Client: The target is a bacterial HEAT repeat domain-containing protein: MMQASRNNLWLSKLTKIDLYQLIEEVKAGNSDAIAKATLFVAHESFGLWHNRARAKLCRHFKNHPPARENCDQMIDAVIQRLIDGRFSEQFIDQLSMAIRLDPKRMHAAAIAALTSEKAYVRRYAEQVIHILNSSSKAQLH

The starting design is a 79-residue minibinder: MKEEILKSYKSDKVNGKDAKKILLVIEKDGKYDLYSKEDDNADLIGPNLTYEEVIEVALDIIKRVGEENIKAIKFIKID

Predicted complex (target, then binder):
Amino acid sequence: MMQASRNNLWLSKLTKIDLYQLIEEVKAGNSDAIAKATLFVAHESFGLWHNRARAKLCRHFKNHPPARENCDQMIDAVIQRLIDGRFSEQFIDQLSMAIRLDPKRMHAAAIAALTSEKAYVRRYAEQVIHILNSSSKAQLH
Amino acid sequence: MKEEILKSYKSDKVNGKDAKKILLVIEKDGKYDLYSKEDDNADLIGPNLTYEEVIEVALDIIKRVGEENIKAIKFIKID
Repeated sequence: MMQASRNNLWLSKLTKIDLYQLIEEVKAGNSDAIAKATLFVAHESFGLWHNRARAKLCRHFKNHPPARENCDQMIDAVIQRLIDGRFSEQFIDQLSMAIRLDPKRMHAAAIAALTSEKAYVRRYAEQVIHILNSSSKAQLH
Repeated sequence: MKEEILKSYKSDKVNGKDAKKILLVIEKDGKYDLYSKEDDNADLIGPNLTYEEVIEVALDIIKRVGEENIKAIKFIKID
């Protein structure tokens, strides 16, 4: 866990062209690309287009879930970002993916985030709960 | 104090051309939206923030991203 964070310097070096290529390879179902994209979504990096690319990958994984282990890794990261109030570009796409992949974990995370001292964290938590309630009603119909 | 520092922040003292991120604080009807702009694209970071919240979030982003990577911070009021 700590070693993976320290060994992710290559993520910060990904260029815009690298990210476009990664996204296309993920859409094509390339397993090595999916593993690389999982790591990219689960970690912070601040290069050009990084958070936009992260959001694009989350939109893809929302509708094309990878293996459970990949999903769990990404969901863990999204939950931590929500709780810490670590905003990023198009963060709602990360939340939407995590809600689709594991609504129970996201519900529990949102409940925990409702106790945050930061009002903007609580507002995102309420939005997560709102999305979950809408999905639950649709499913029950 | 913090908003004076944030509003005066510029990447002019950074001689390199590597700083690419512009933070846009958009005020409308007493609420604030925070955007990040890189190249031609502006992306929403946090909507409907109070003034104090947008300052706090912007400063947190600067700390996490690094000052050397922030080109400019702009405050824009719209009607």

Where do they meet?

Consultant: Binder strand 3 runs along the target's F87 to Q90 loop. Binder helix 2 faces target F46 and Y120, and a binder loop lies by target L48, W49 and R52. All structures and outcomes here come from computation, not experiment.

Client: With the start as parent, what consequence does V57R have for binding?

Consultant: Predicted binding becomes weaker. V57, on binder helix 2, rests against target Y120, and the mutant has no reliable pose. A long, charged side chain probably suits this aromatic surface poorly.

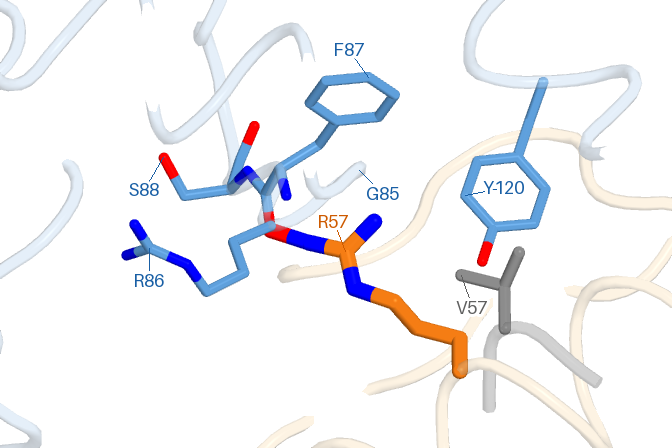
V57R near target F87 and Y120, with the old side chain gray, the new one orange and target residues blue. Dashes in these pictures mark polar contacts in a single prediction; a bond that most other predictions lack is treated as absent in the text.

Client: Does E53L reduce how well the binder holds on?

Consultant: Yes, the modelled hold is reduced. Binder E53, on helix 2, touches target Y120 and forms a salt bridge with R123. Leucine's placement is uncertain, but it cannot supply that charge pairing.

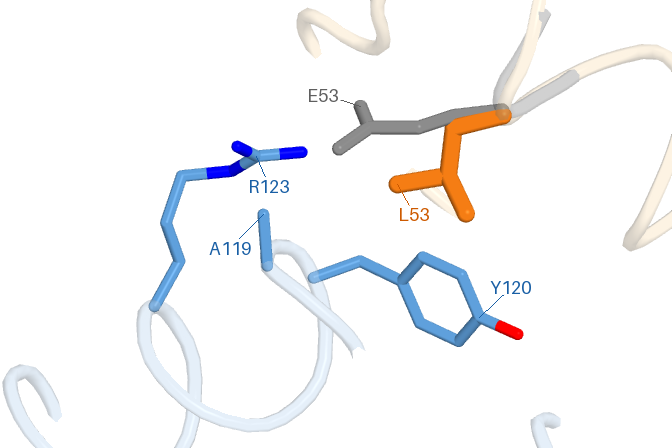
E53L laid onto the parent's pose, beside target Y120 and R123.

Client: Does E38L+D43E favour binding or disfavour it?

Consultant: The prediction disfavours it. Binder loop residue E38 contacts target L48 and the W49 backbone, while D43, on strand 3, pairs with target R52 and hydrogen-bonds to Q90. The mutant docks ambiguously. A longer acid at 43 may misalign those bonds, but either mutation could be responsible.

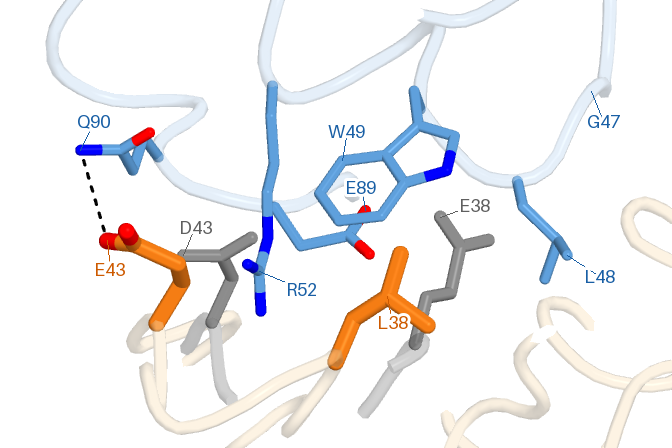
E38L+D43E among target L48, W49, R52 and Q90.

Client: Could E38I cost the binder some grip?

Consultant: No, the predicted grip stays about as before, and the parent is kept. Isoleucine trades the hydrogen bond for packing against target L48 and W49, and removes a negative charge near target E89. Elsewhere, helix 2 loses contacts with target E44 and F46, so gains and losses may cancel.

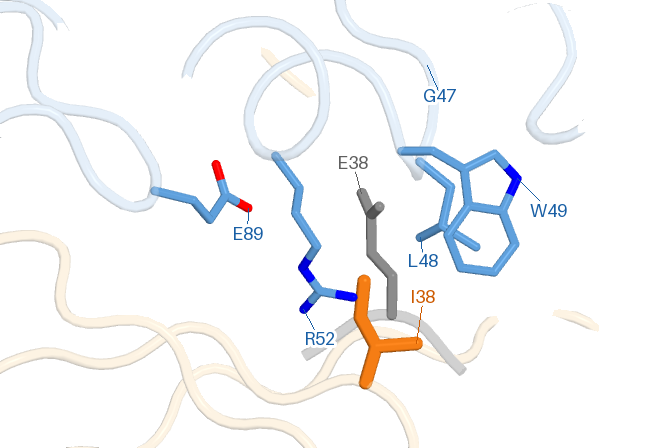
E38I beside target L48, W49 and E89.

Client: What does R64N+I73F do to binding?

Consultant: It is expected to weaken. Binder R64, on helix 2, lies against target F46 and R86, pairs with E44 and hydrogen-bonds to the F87 backbone. Binder I73, on strand 4, has no lasting target contact. No clear pose emerges; asparagine may be too short, though its effect isn't isolated.

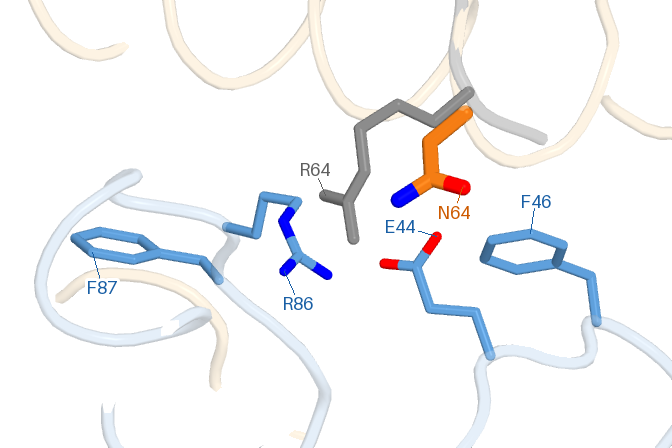
R64N laid onto the parent's pose, near target E44, F46, R86 and F87.

Client: Does E38D+E56R lessen the hold?

Consultant: Yes, the computed hold is reduced, with no dependable pose. The shorter aspartate may miss the target's W49 backbone. Binder E56, on helix 2, grazes target K118, which could repel an arginine. Either might explain the loss.

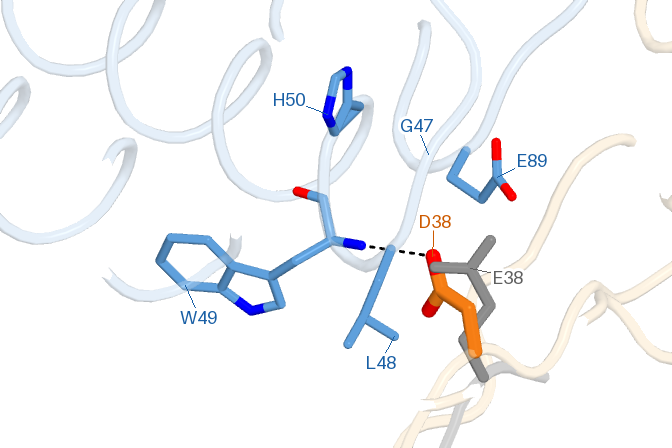
E38D beside target L48, W49 and E89.

Client: Is L49I favourable or unfavourable?

Consultant: Unfavourable, by prediction. This binder loop residue only brushes target Y120 and R123, and the mutant's placement is unresolved, so the contacts don't explain the result.

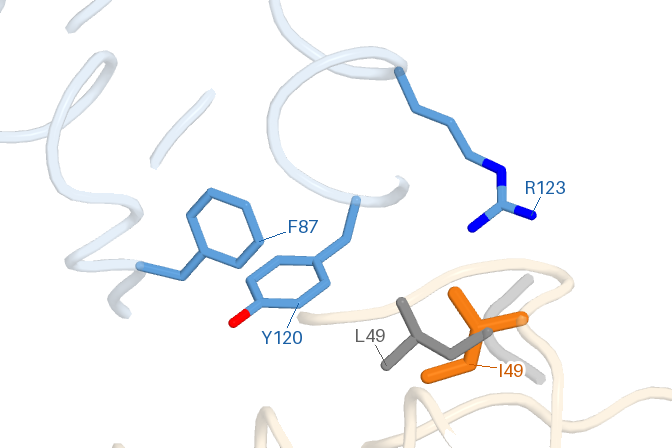
L49I near target F87, Y120 and R123.

Client: Could S36P+R64G loosen the grip?

Consultant: Yes, the modelled grip loosens, and the pose is uncertain. Binder S36, on strand 2, hydrogen-bonds to target E89. Proline lacks that hydroxyl, and glycine removes the side chain reaching target F46 and R86. Each may also unsettle the binder's fold.

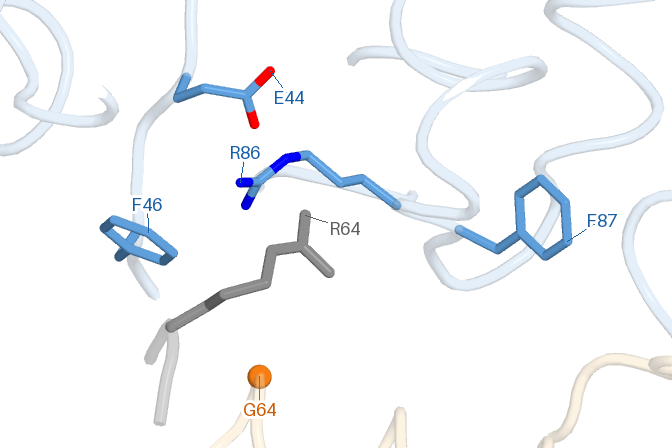
R64G near target E44, F46, R86 and F87.

Client: What follows from R64Y?

Consultant: Weaker predicted binding, without a settled pose. Tyrosine could plausibly pack against target F46, but it lacks arginine's charge for E44 and may miss the F87 backbone.

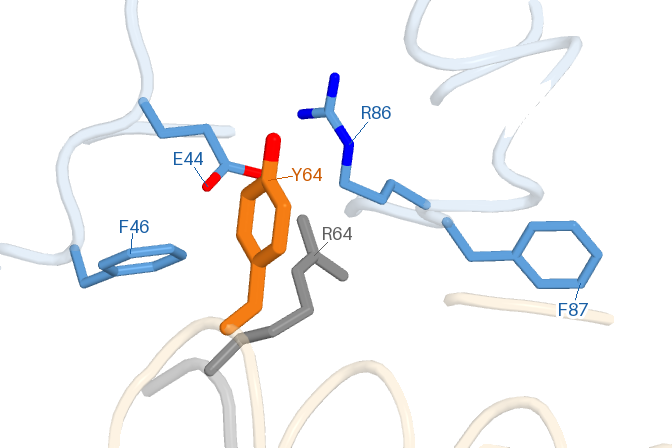
R64Y laid onto the parent's pose, near target E44, F46 and F87.

Client: Does K20R reduce the hold?

Consultant: No, the predicted hold is essentially unaffected. This binder loop position goes from skimming target L48 to packing against it, apparently to little benefit. The parent stays.

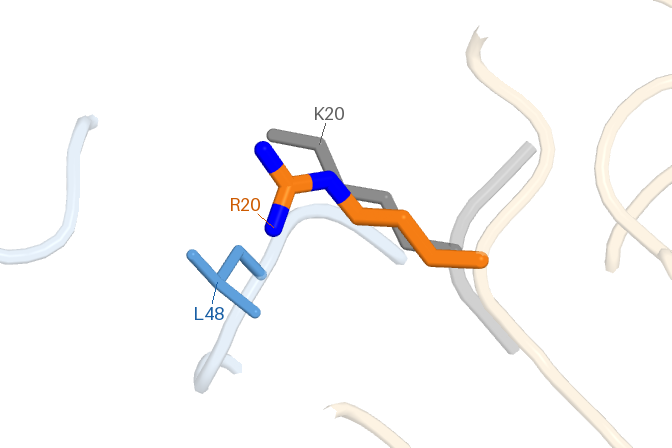
K20R beside target L48.

Client: Does I45Y favour binding or disfavour it?

Consultant: Neither, the prediction suggests, so it isn't kept. Binder I45, on strand 3, lies against target F87, S88 and E89. Tyrosine gains a hydrogen bond to E89 but leaves F87. The backbone bond from binder L44 to target Q90 also goes, as does some helix 2 packing, perhaps offsetting the gain.

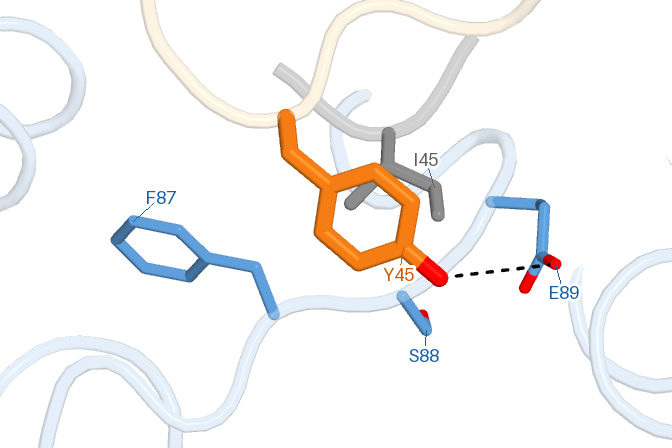
I45Y against target F87, S88 and E89.

Client: Could E38A+L49R cost some grip?

Consultant: Yes, the grip is expected to loosen. Alanine cannot make glutamate's bond to the target's W49 backbone, and arginine may bring positive charge near target R123. Without a trustworthy pose, both remain conjecture.

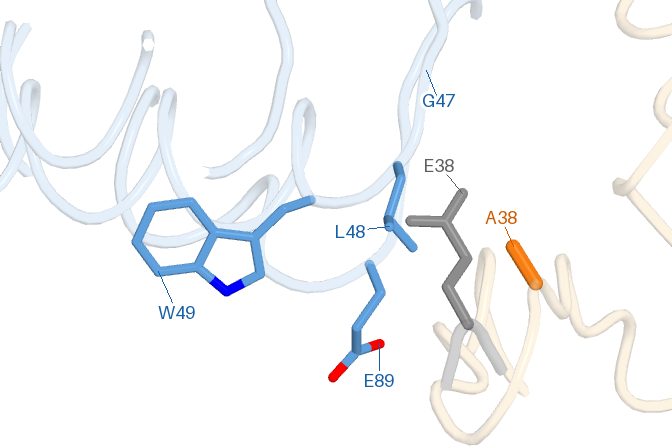
E38A beside target L48, W49 and E89.

Client: What consequence does R64M have?

Consultant: Computed binding becomes weaker, and the docking is unclear. Methionine keeps a long, flexible chain but lacks the polar tip that engages target E44 and the F87 backbone, suggesting that packing alone is insufficient here.

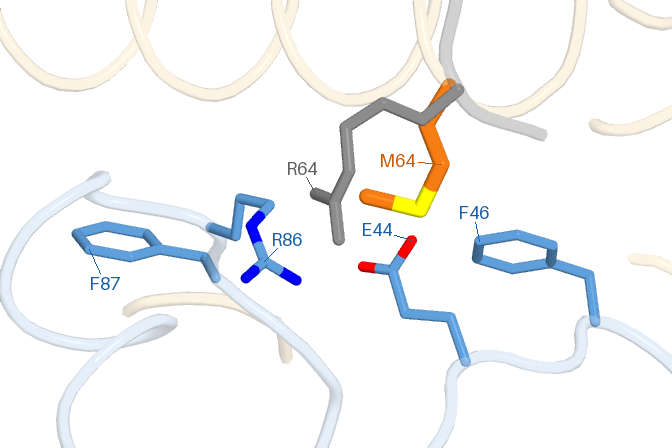
R64M laid onto the parent's pose, near target E44, F46 and F87.

Client: Does E56F weaken the hold?

Consultant: No, the modelled hold is much the same, and the parent stands. Like glutamate, the ring only grazes target K118 and Y120. Binder R64 loses its contact with target R86 at no evident cost.

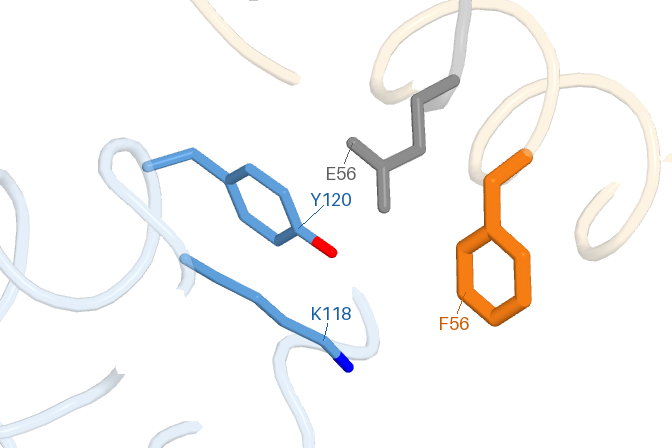
E56F near target K118 and Y120.

Client: Does V57L help binding or hinder it?

Consultant: It helps greatly in the prediction, and this mutant becomes the parent. Leucine keeps valine's contact with target Y120 and also reaches F87, probably filling hydrophobic space between the rings without arginine's charge. Elsewhere, target R52 gains a salt bridge to binder D39 and a bond to the binder's N41 backbone, while binder R64 loses its bridge to target E44.

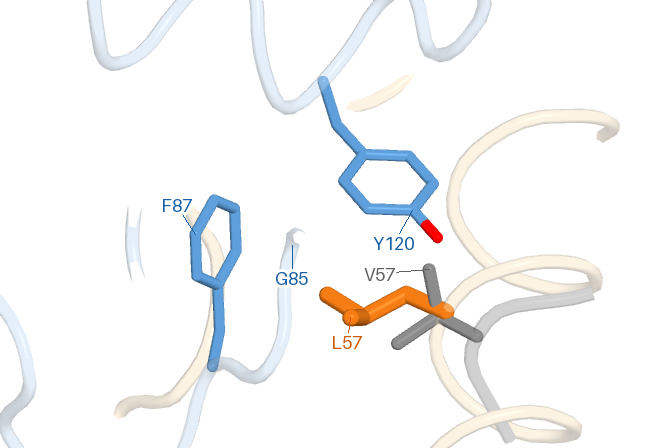
V57L beside target G85, F87 and Y120.

Client: Could N41W+R64Y cost this parent some grip?

Consultant: Yes, the predicted grip loosens. In the binder loop, tryptophan packs against target R52, but that arginine loses its bonds to binder positions 39 and 41. Tyrosine still touches target F46 and R86 but drops the F87 backbone bond. A new salt bridge from binder D60 to target K118 apparently doesn't compensate.

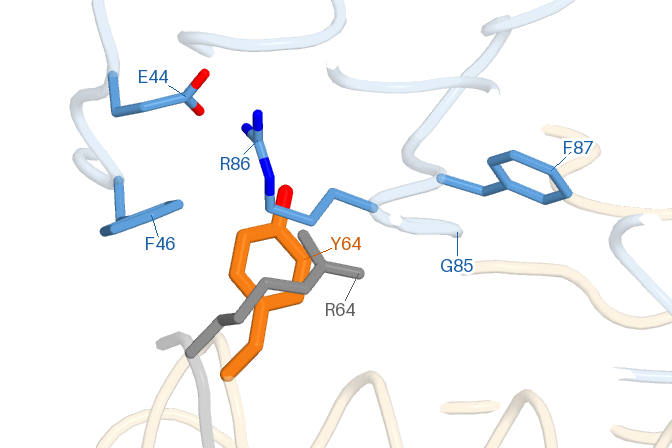
R64Y near target F46, R86 and F87.

Client: What does D39A do to binding?

Consultant: Modelled binding becomes weaker. Binder D39 forms salt bridges from its loop to target K16 and R52, whereas alanine merely brushes L48. The binder's N41 backbone bond also goes. This positive patch seems to want an acid.

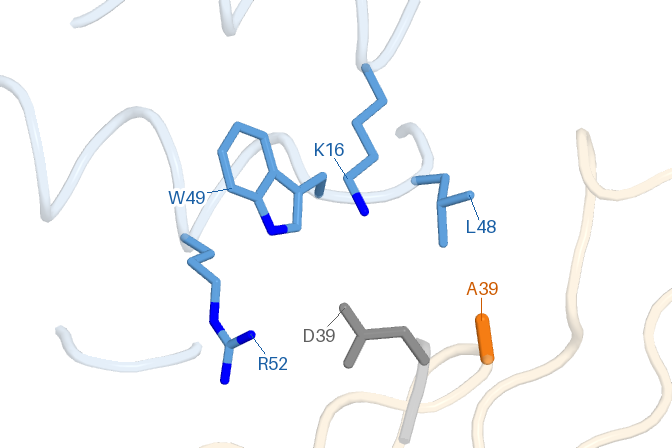
D39A among target K16, L48, W49 and R52.

Client: Does G46M+L49M reduce the hold?

Consultant: No, the predicted hold becomes far firmer, making this the parent. Binder G46, on strand 3, hardly reaches target Y124, while methionine nestles against F87, Y120, R123 and Y124. Binder M49 stays peripheral, so the contacts point to position 46, though no mutant isolates it. Binder D39 and D60 gain bonds to target W49 and K118 respectively, while binder I45 loses a backbone bond to target Y124.

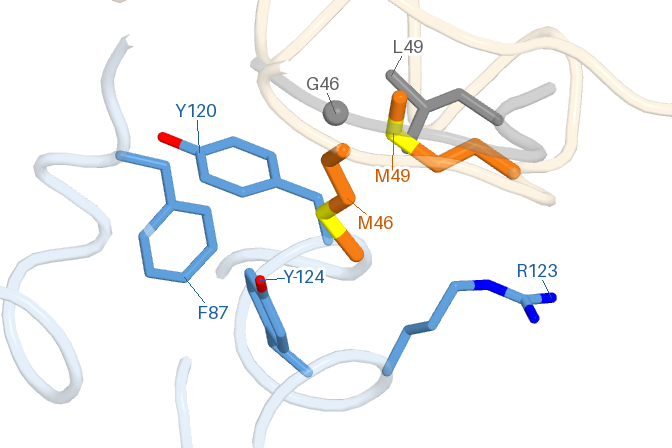
G46M+L49M beside target F87, Y120, R123 and Y124.

Client: Does I45M favour binding or disfavour it?

Consultant: The prediction disfavours it. Methionine keeps isoleucine's contact with target S88 but loses F87. Binder L57 also parts from target F87, binder R64 from target F46, and binder D39 from target W49. The branched isoleucine may help seat the wider interface.

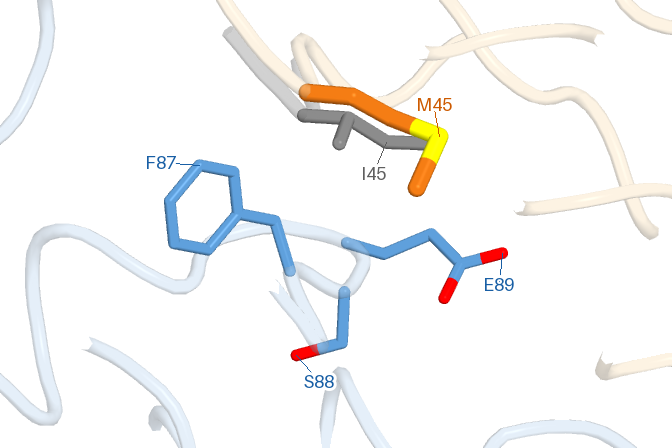
I45M near target F87, S88 and E89.

Client: Which design ranks best overall?

Consultant: V57L+G46M+L49M, predicted to bind far better than the start and with a confidently modelled interface: MKEEILKSYKSDKVNGKDAKKILLVIEKDGKYDLYSKEDDNADLIMPNMTYEEVIELALDIIKRVGEENIKAIKFIKID

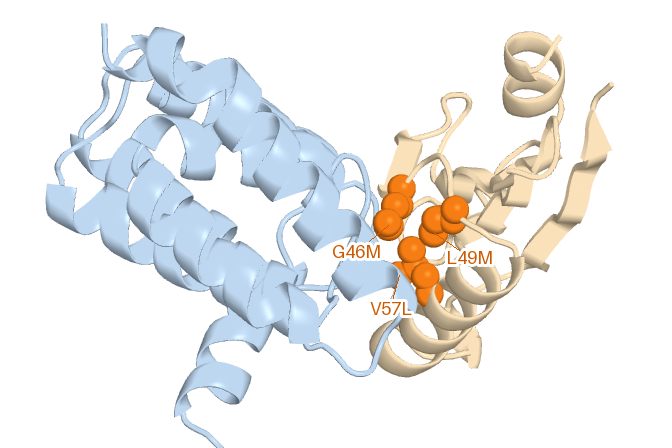
The final complex, with the target pale blue, the binder pale orange and side chains that differ from the start as orange spheres.

Client: What does this target want from a binder?

Consultant: The predictions favour hydrophobic side chains that reach the target's aromatic patch at F87, Y120 and Y124: leucine at binder position 57, isoleucine at 45, and methionine at 46, seen only together with M49.

Around that core, they favour acids at binder 39 and 53, facing target R52 and R123, and arginine at 64, which both packs and bonds to the target's F87 backbone. Binder S36 and D43 also look worth keeping, though they change only in double mutants.

They disfavour arginine at binder 57, methionine at 45, isoleucine at 49, removing the charge at 39 or 53, and replacing R64. Added bulk at positions 20 and 56 brings no predicted gain.